# Designing a minibinder for a bacterial ethanolamine utilization protein

Target sequence: MPDSPFQREDAVEERGSSGNFRGTLEYVPGKQVTLAHVIRNPRKSLCSSVGVDHPGALGLMTITPGEGSIIAADIASKSATVNIEFVDRFTGCLLFTGEVSAVETALRATVQSLKDILGFFPAPITHS

Starting binder sequence: SKKVEKIFKKLEKIMKAYDDENIKELAKAIIKRLKKVEKNKELLEKIDKLVDDIKKNEKEGGDEEAVLIFLLGIMKILVNAQ

In silico complex, binder last:
């Protein structure tokens, strides 16, 4: 197998074998959250740009492959009281709104579920 | 169309100004979809205004994540128009 950034020397046989890595394959190659971000108390111009009025926060994710954004939207909407404002499977973008605590809860739950259930490499949650 | 080319040039400047793959990817997706609405002059004017707001955001101290939100707003409009 070609080199990979996740090569490990754990309990699985060493390199040179194309057999199973039984050790610590935590993530699926090519699946990741590339951005997870909260904008608290967003300015009016920013809210108007996405057609929303006075949300406490905007939650933003970018995900690859892009179809992951559909799954993420479902998780986020079920995890807290947020409105899914936009999802685009081609660019992997997801935008949702709500109160600050709800947006943060939905974002944390979504990143965690994508990691634990589907093997997406997580992104740190950032704020502005 | 003349309006599409104007918006395209503005989006190219945004892609050059920000060394961020998500911004570049969104801007490219917007450009691709602009061709599909080239006859909708009212929509193109709305989009042109929103692209101008990105530059205004920079002057007001906005960050790259705000640029992404503006671009998503434009993408939302384009998707809903189709």
């Amino acid at each position: 197998m070609p080199d990979s950034p996740f090569q490990r020397e754990d309990a699985v046989e060493e390199r040179g074998s194309s057999g199973n890595f039984r050790g610590t394959l935590e993530y699926v190659p090519g699946k990741q959250v590339t951005l997870a971000h909260v904008i608290r108390n967003p300015r009016k111009s920013l809210c108007s740009s996405v057609g929303v009025d006075h949300p406490g926060a905007l939650g933003l994710m970018t995900i690859t492959p892009g179809e992951g954004s559909i799954i993420a939207a479902d998780i986020a909407s079920k995890s807290a009281t947020v409105n899914i404002e936009f999802v685009d499977r081609f660019t992997g973008c997801l935008l949702f709104t709500g109160e600050v605590s709800a947006v943060e809860t939905a974002l944390r739950a979504t990143v965690q579920s994508l990691k634990d259930i589907l093997g997406f490499f997580p992104a740190p949650i950032t704020h502005s | 169309s003349k309006k599409v080319e104007k918006i395209f040039k503005k989006l190219e400047k945004i892609m050059k100004a920000y060394d961020d793959e998500n911004i570049k990817e969104l801007a490219k997706a917007i450009i691709k979809r602009l061709k599909k609405v080239e006859k909708n002059k009212e929509l193109l004017e709305k989009i042109d205004k929103l692209v101008d707001d990105i530059k205004k955001n920079e002057k007001e101290g906005g960050d790259e994540e705000a640029v992404l939100i503006f671009l998503l707003g434009i993408m939302k409009i384009l998707v809903n128009a189709q």

The site on this ethanolamine utilization protein combines a strand surface, including Leu60, Phe86 and Cys93, with a helix bearing Leu46 and Val50. Charged target residues such as Arg43 and Glu85 lie alongside. The 82-residue binder meets the site mainly through helix 4, with further contacts from helices 2 and 3.

All structures and effects described here are computed predictions, not measurements. Each trial changes the binder and is compared with the best design so far.

## Trial 1

Asn22Asp and Lys76Glu greatly reduce predicted binding, and neither is kept. Originally, binder Asn22 hydrogen-bonds to target Thr62, while binder Lys76 lies against target Phe86, forms a salt bridge with Glu85 and hydrogen-bonds to the Val50 backbone. The variant cannot be placed reliably. Glutamate at 76 cannot donate that hydrogen bond and would face a like charge, which may explain the loss.

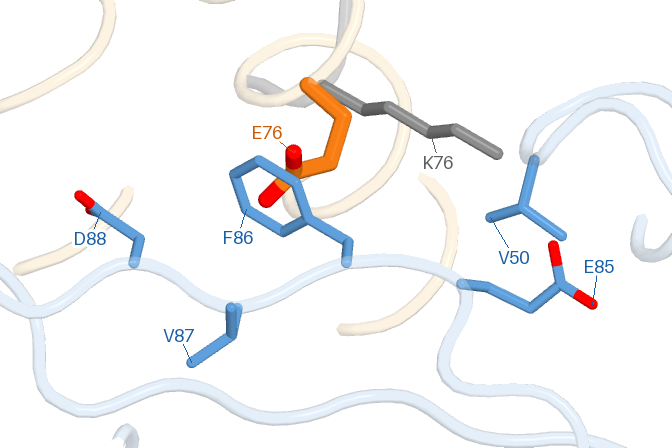
Lys76Glu is overlaid on the earlier pose near target Val50, Glu85 and Phe86, with the old side chain gray, the new one orange and target residues blue. These views use one predicted model apiece and draw its polar contacts as dashes; a bond that most other predictions lack is treated as absent in the text.

## Trial 2

With Leu26Glu and Gly73Tyr, predicted binding is much weaker, so the starting design stands. Binder Leu26, in helix 2, rests on target Thr91 and Cys93, and Gly73, in helix 4, just reaches target Ser49 and Val50. No dependable pose emerges. Glutamate may be costly to bury, and tyrosine may not fit where glycine allows a close approach.

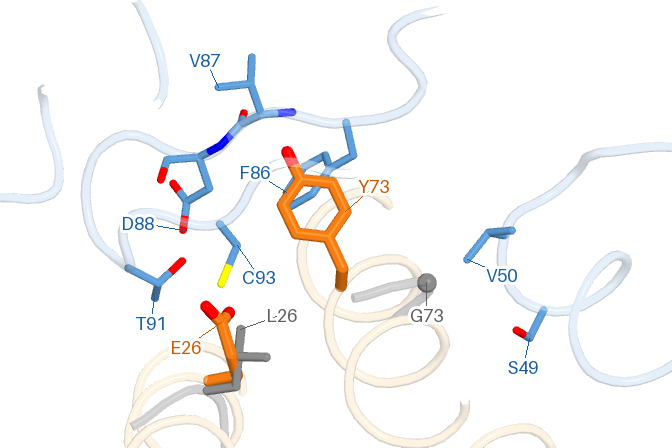
Gly73Tyr and Leu26Glu are overlaid on the earlier pose near target Ser49, Val50, Thr91 and Cys93.

## Trial 3

Glu25Phe, Gly62Tyr and Leu72Arg are predicted to be strongly deleterious and are discarded. Binder Glu25 and loop residue Gly62 only graze target Thr91 and Arg43, respectively, whereas Leu72 sits against target Phe86 and Cys93. The variant's placement is uncertain, but putting a charge on this nonpolar patch is a plausible cause.

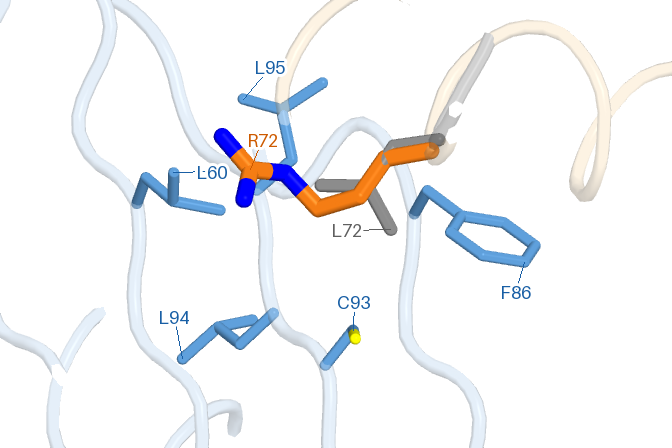
Leu72Arg is overlaid on the earlier pose among target Leu60, Phe86, Cys93 and Leu95.

## Trial 4

The pair Glu60Tyr and Glu65Lys is expected to reduce affinity sharply and is dropped. Binder Glu60, in helix 3, forms a salt bridge with target Arg43, and Glu65, in helix 4, contacts target His37. No reliable complex is predicted. Tyrosine cannot preserve the salt bridge, and lysine reverses a charge at the interface, so either could contribute.

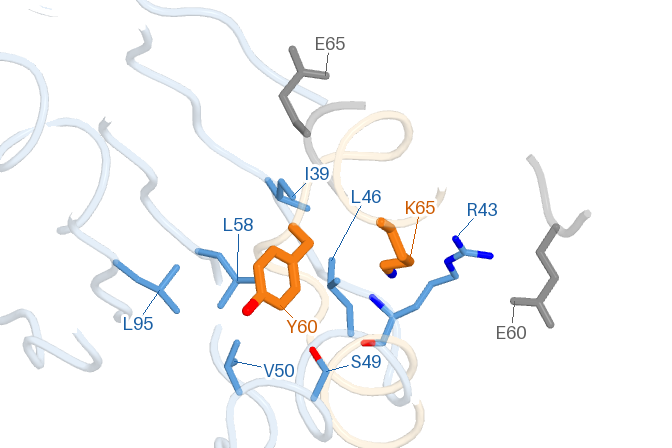
Glu65Lys and Glu60Tyr are overlaid on the earlier pose near target Ile39, Arg43 and Leu46.

## Trial 5

Asp63Thr and Glu65Ser leave predicted binding far weaker, and the starting design is retained. Binder Asp63, in a loop, brushes target Ser128, while Glu65 leans on target His37. The variant has no trustworthy pose. Serine may be too short to replace glutamate's contact, though these modest contacts do not fully explain so large a loss.

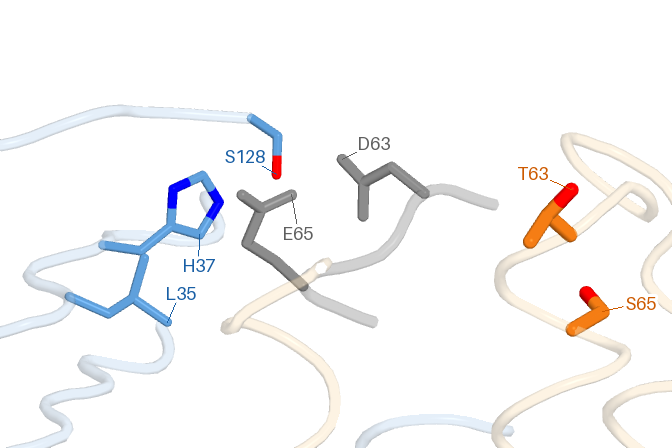
Glu65Ser and Asp63Thr are overlaid on the earlier pose beside target Leu35, His37 and Ser128.

## Trial 6

Predicted binding falls steeply with Leu26Gln, Glu65Ala and Leu72Arg, none of which is kept. The changes remove the binder leucines covering target Thr91, Cys93 and Phe86, and shorten the side chain facing target His37. With the pose again uncertain, the likely explanation is that polar replacements suit the leucines' surroundings poorly.

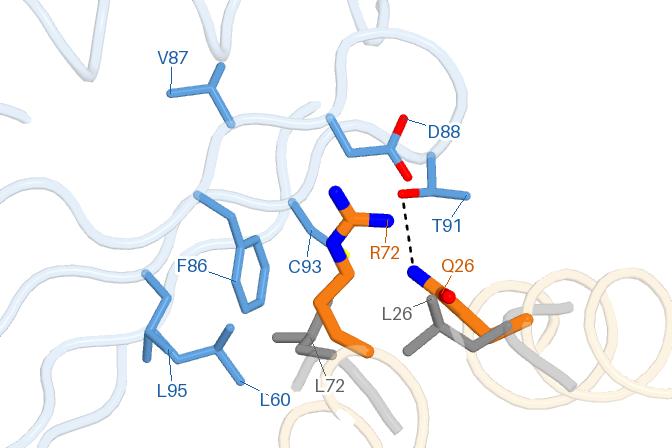
Leu72Arg and Leu26Gln are shown near target Phe86, Thr91 and Cys93.

## Trial 7

Glu58Leu and Phe70Tyr improve predicted binding, and both enter the best design so far. Binder Phe70 lay against Ser45, Leu46 and Ser49 of the target helix. Tyrosine keeps the Leu46 and Ser49 contacts and hydrogen-bonds to Ser45, although binder Asn57 loses its hydrogen bond to target Arg43.

An aromatic ring with a hydroxyl seems well suited to this partly polar surface. Position 58 has no consistent target contact before or after, but leucine could help by stabilizing helix 3, so the credit cannot be assigned.

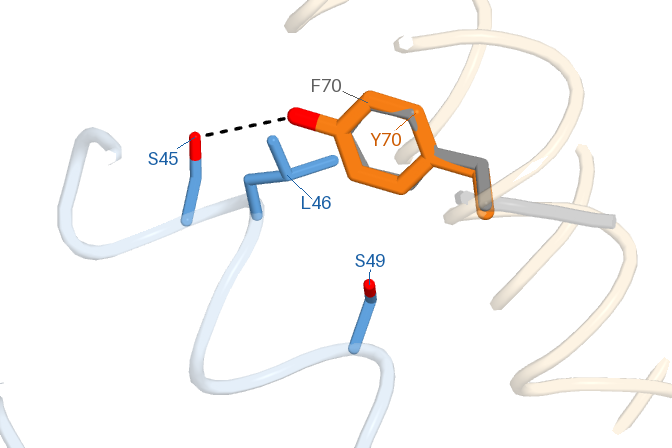
Phe70Tyr is shown against target Ser45, Leu46 and Ser49.

## Trial 8

Glu25Pro, Asn57Ile and Glu65Gly are expected to lower affinity greatly and are set aside. Binder Glu25 and Asn57 make only glancing contact with target Thr91 and Ser45, respectively, while Glu65 now rests on target Leu35 and His37. The variant cannot be positioned with confidence. Proline and glycine both tend to destabilize helices, so the binder's fold may suffer along with its contacts.

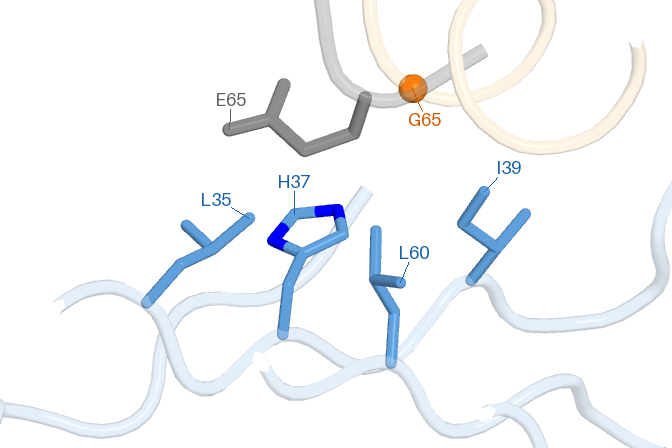
Glu65Gly is overlaid on the earlier pose near target Leu35, His37 and Ile39.

## Trial 9

After Leu68Asn and Met75Gln, predicted binding is much reduced, and both changes are rejected. These helix 4 residues of the binder cover target Leu60 and Phe86, respectively. No convincing pose remains. Amide side chains need hydrogen-bond partners, which those hydrophobic target side chains are unlikely to supply.

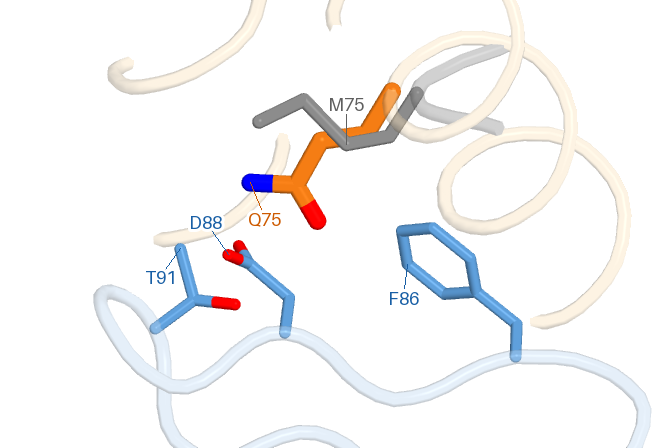
Met75Gln is overlaid on the earlier pose near target Phe86, Asp88 and Thr91.

## Trial 10

Tyr70Thr with Lys76Leu is predicted to be highly deleterious and is not carried forward. The variant's position is unresolved. Threonine probably cannot span target Ser45, Leu46 and Ser49 as binder Tyr70 does. Leucine at 76 might still touch target Phe86, but cannot reproduce lysine's hydrogen bond to the Val50 backbone.

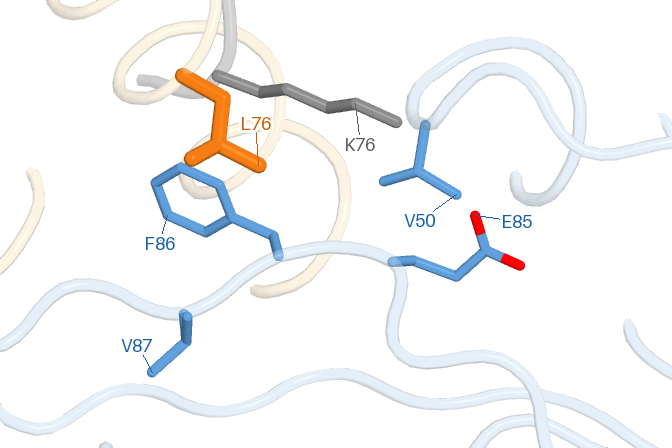
Lys76Leu is overlaid on the earlier pose near target Val50, Glu85 and Phe86.

## Trial 11

Glu25Arg, Arg33Thr and Asn57Asp make predicted binding much stronger, and all three join the best design so far. Binder Arg25 lies along target Thr34 and Leu35, whereas glutamate only skimmed Thr91. Binder Asp57 forms a salt bridge with target Arg43, replacing a faint contact with Ser45. Binder Thr33 lightly meets target Asp88, Phe90 and Thr91, where arginine had no persistent contact.

The pose also shifts. Binder Asn22 leaves target Thr62 to contact Leu35 and hydrogen-bond to His37, while binder Glu65 loses its His37 contact. The gain may come from charge pairing, from a better seating of helix 2, or from both.

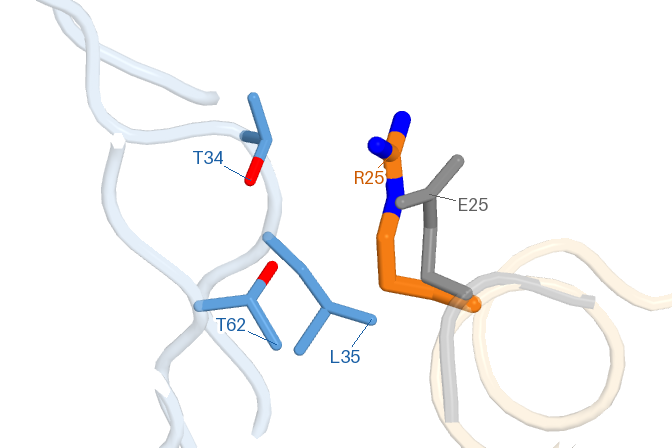
Glu25Arg is shown near target Thr34, Leu35 and Thr62, with the old binder overlaid on the new pose.

## Trial 12

Leu26Arg, Leu68Ala and Leu72Phe weaken predicted binding severely, so the leucines stay. In the shifted pose, binder Leu26 contacts target Leu60, Leu68 contacts target Ile39, and Leu72 contacts target Leu60 and Leu95. The variant has no reliable placement. Arginine adds charge, alanine removes bulk and phenylalanine adds a rigid ring, each a possible mismatch to this aliphatic surface.

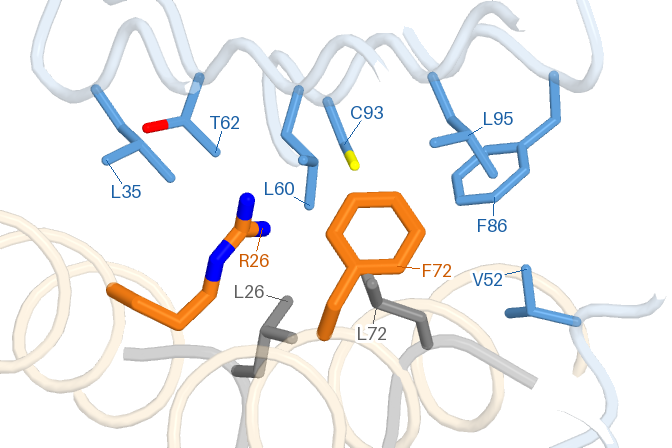
Leu72Phe and Leu26Arg are shown near target Leu60, Phe86 and Leu95.

## Trial 13

Lys32Arg and the reversion Thr33Arg are expected to reduce affinity substantially, and neither is adopted. Binder Lys32 rests on target Phe90 and hydrogen-bonds to its backbone, whereas Arg32 holds no lasting contact. Binder Arg33 only brushes target Asp88 and Phe90.

The pose shifts, and binder Asn22 leaves target Leu35 and His37 for Thr34 and Thr62. Both designs with Arg33 and the Thr62 contact and this reversion suggest that a small residue at 33 helps seat helix 2, although the change at 32 could also be responsible.

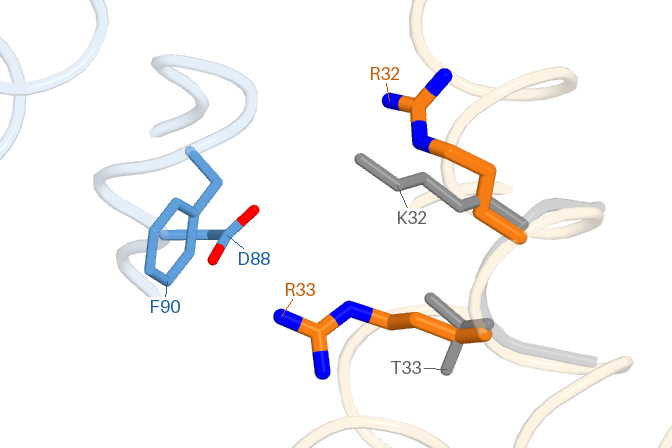
Thr33Arg and Lys32Arg are shown near target Asp88 and Phe90, with the old binder overlaid on the new pose.

## Trial 14

With Leu26Gln, Ala66Phe and Lys76Arg, predicted binding is far weaker, and the changes are discarded. Binder Gln26 gives up target Leu60 and hydrogen-bonds to Asp88 and Thr91. Binder Phe66 presses on target Ile39, Arg43 and Leu46, where alanine made little contact. Binder Arg76 keeps target Phe86, but loses the Glu85 salt bridge and moves its backbone hydrogen bond from Gly51 to Val50.

As the pose shifts, binder Asn22 again trades target Leu35 and His37 for Thr62. The added contacts apparently do not repay those lost.

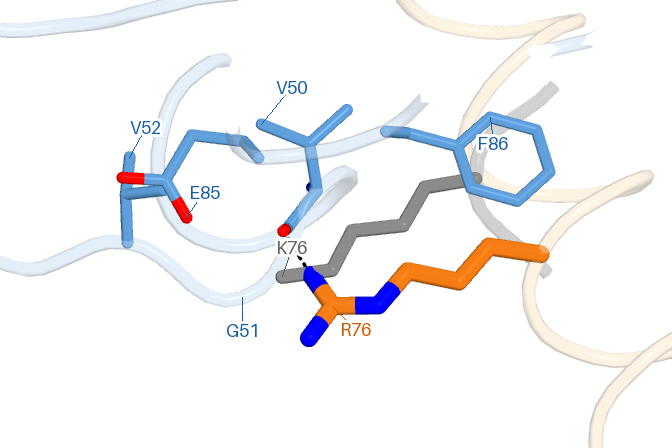
Lys76Arg is shown near target Val50, Gly51, Glu85 and Phe86.

## Trial 15

Glu21Gln, Asp57Tyr and Leu72Met reduce predicted binding and are not retained. Binder position 21 loses a marginal contact with target Leu35, and Tyr57 exchanges the salt bridge to target Arg43 for contact with Leu46. Binder Met72 keeps target Leu60 and Leu95 and adds Phe86, but binder Leu68 loses target Ile39. The missing salt bridge and altered packing are both plausible causes.

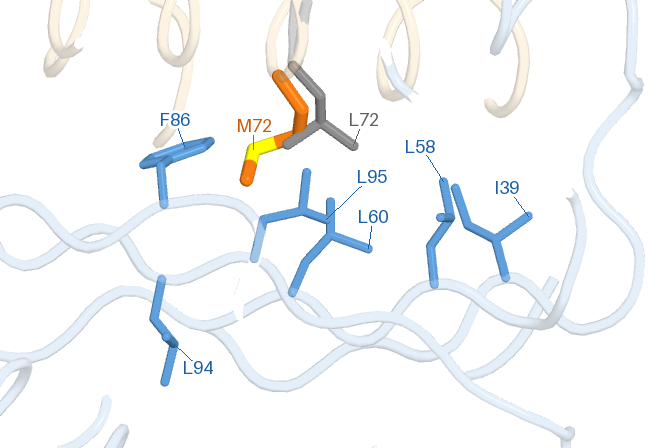
Leu72Met is shown among target Ile39, Leu60, Phe86 and Leu95.

## Trial 16

Lys36Glu and Met75Ser are predicted to be deleterious, leaving the best design so far in place. Binder Lys36 lies against target Phe90, a contact glutamate does not maintain. Binder Ser75 still meets target Phe86, but offers less nonpolar surface than methionine. Both changes probably leave the target's aromatic rings less well covered.

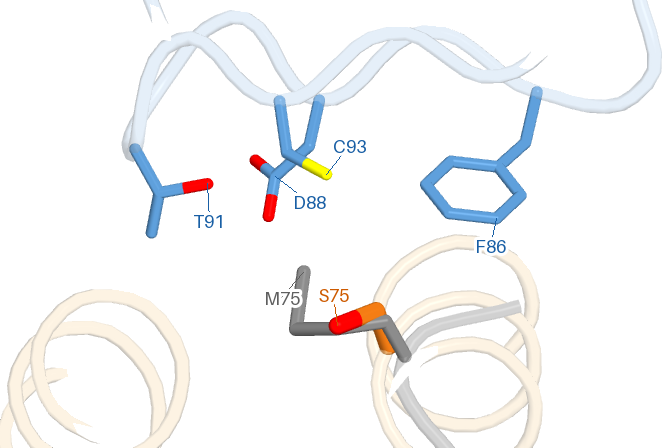
Met75Ser is shown near target Phe86, Asp88, Thr91 and Cys93.

## The final design

The best design overall comes from trial 11 and carries Glu25Arg, Arg33Thr, Asn57Asp, Glu58Leu and Phe70Tyr. Its predicted binding is much stronger than at the start, and its interface is modelled with confidence.

Final binder sequence: SKKVEKIFKKLEKIMKAYDDENIKRLAKAIIKTLKKVEKNKELLEKIDKLVDDIKKDLKEGGDEEAVLIYLLGIMKILVNAQ

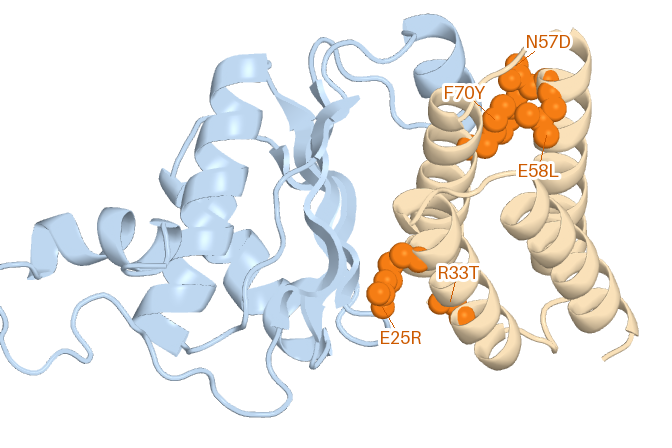
The final complex shows the target in pale blue, the binder in pale orange and the side chains that differ from the start as orange spheres.

## What this target wants from a binder

Every trial combined changes, so preferences at single positions remain inferences. The predictions favor a hydrophobic center, with binder Leu26, Leu68 and Leu72 covering target Leu60, Ile39 and Leu95. Binder Ile69 and Tyr70 meet target Leu46 and its neighbors, while binder Met75 and Val79 cover target Phe86.

Around this center, they favor well-placed polar groups. Binder Asp57 pairs with target Arg43, and binder Lys76 reaches target Glu85 and the Gly51 backbone. On helix 2 of the binder, Asn22 hydrogen-bonds to target His37, Arg25 lies along target Thr34 and Leu35, and Lys32 and Lys36 meet target Phe90, with the small Thr33 nearby.

The predictions disfavor polar or charged replacements for the central leucines and Met75, proline or glycine substitutions in the contacting helices, and added bulk at binder positions 66 and 73. They also favor leaving Glu65, Leu72 and Lys76 alone, since every replacement tried, even methionine for leucine or arginine for lysine, accompanies weaker predicted binding.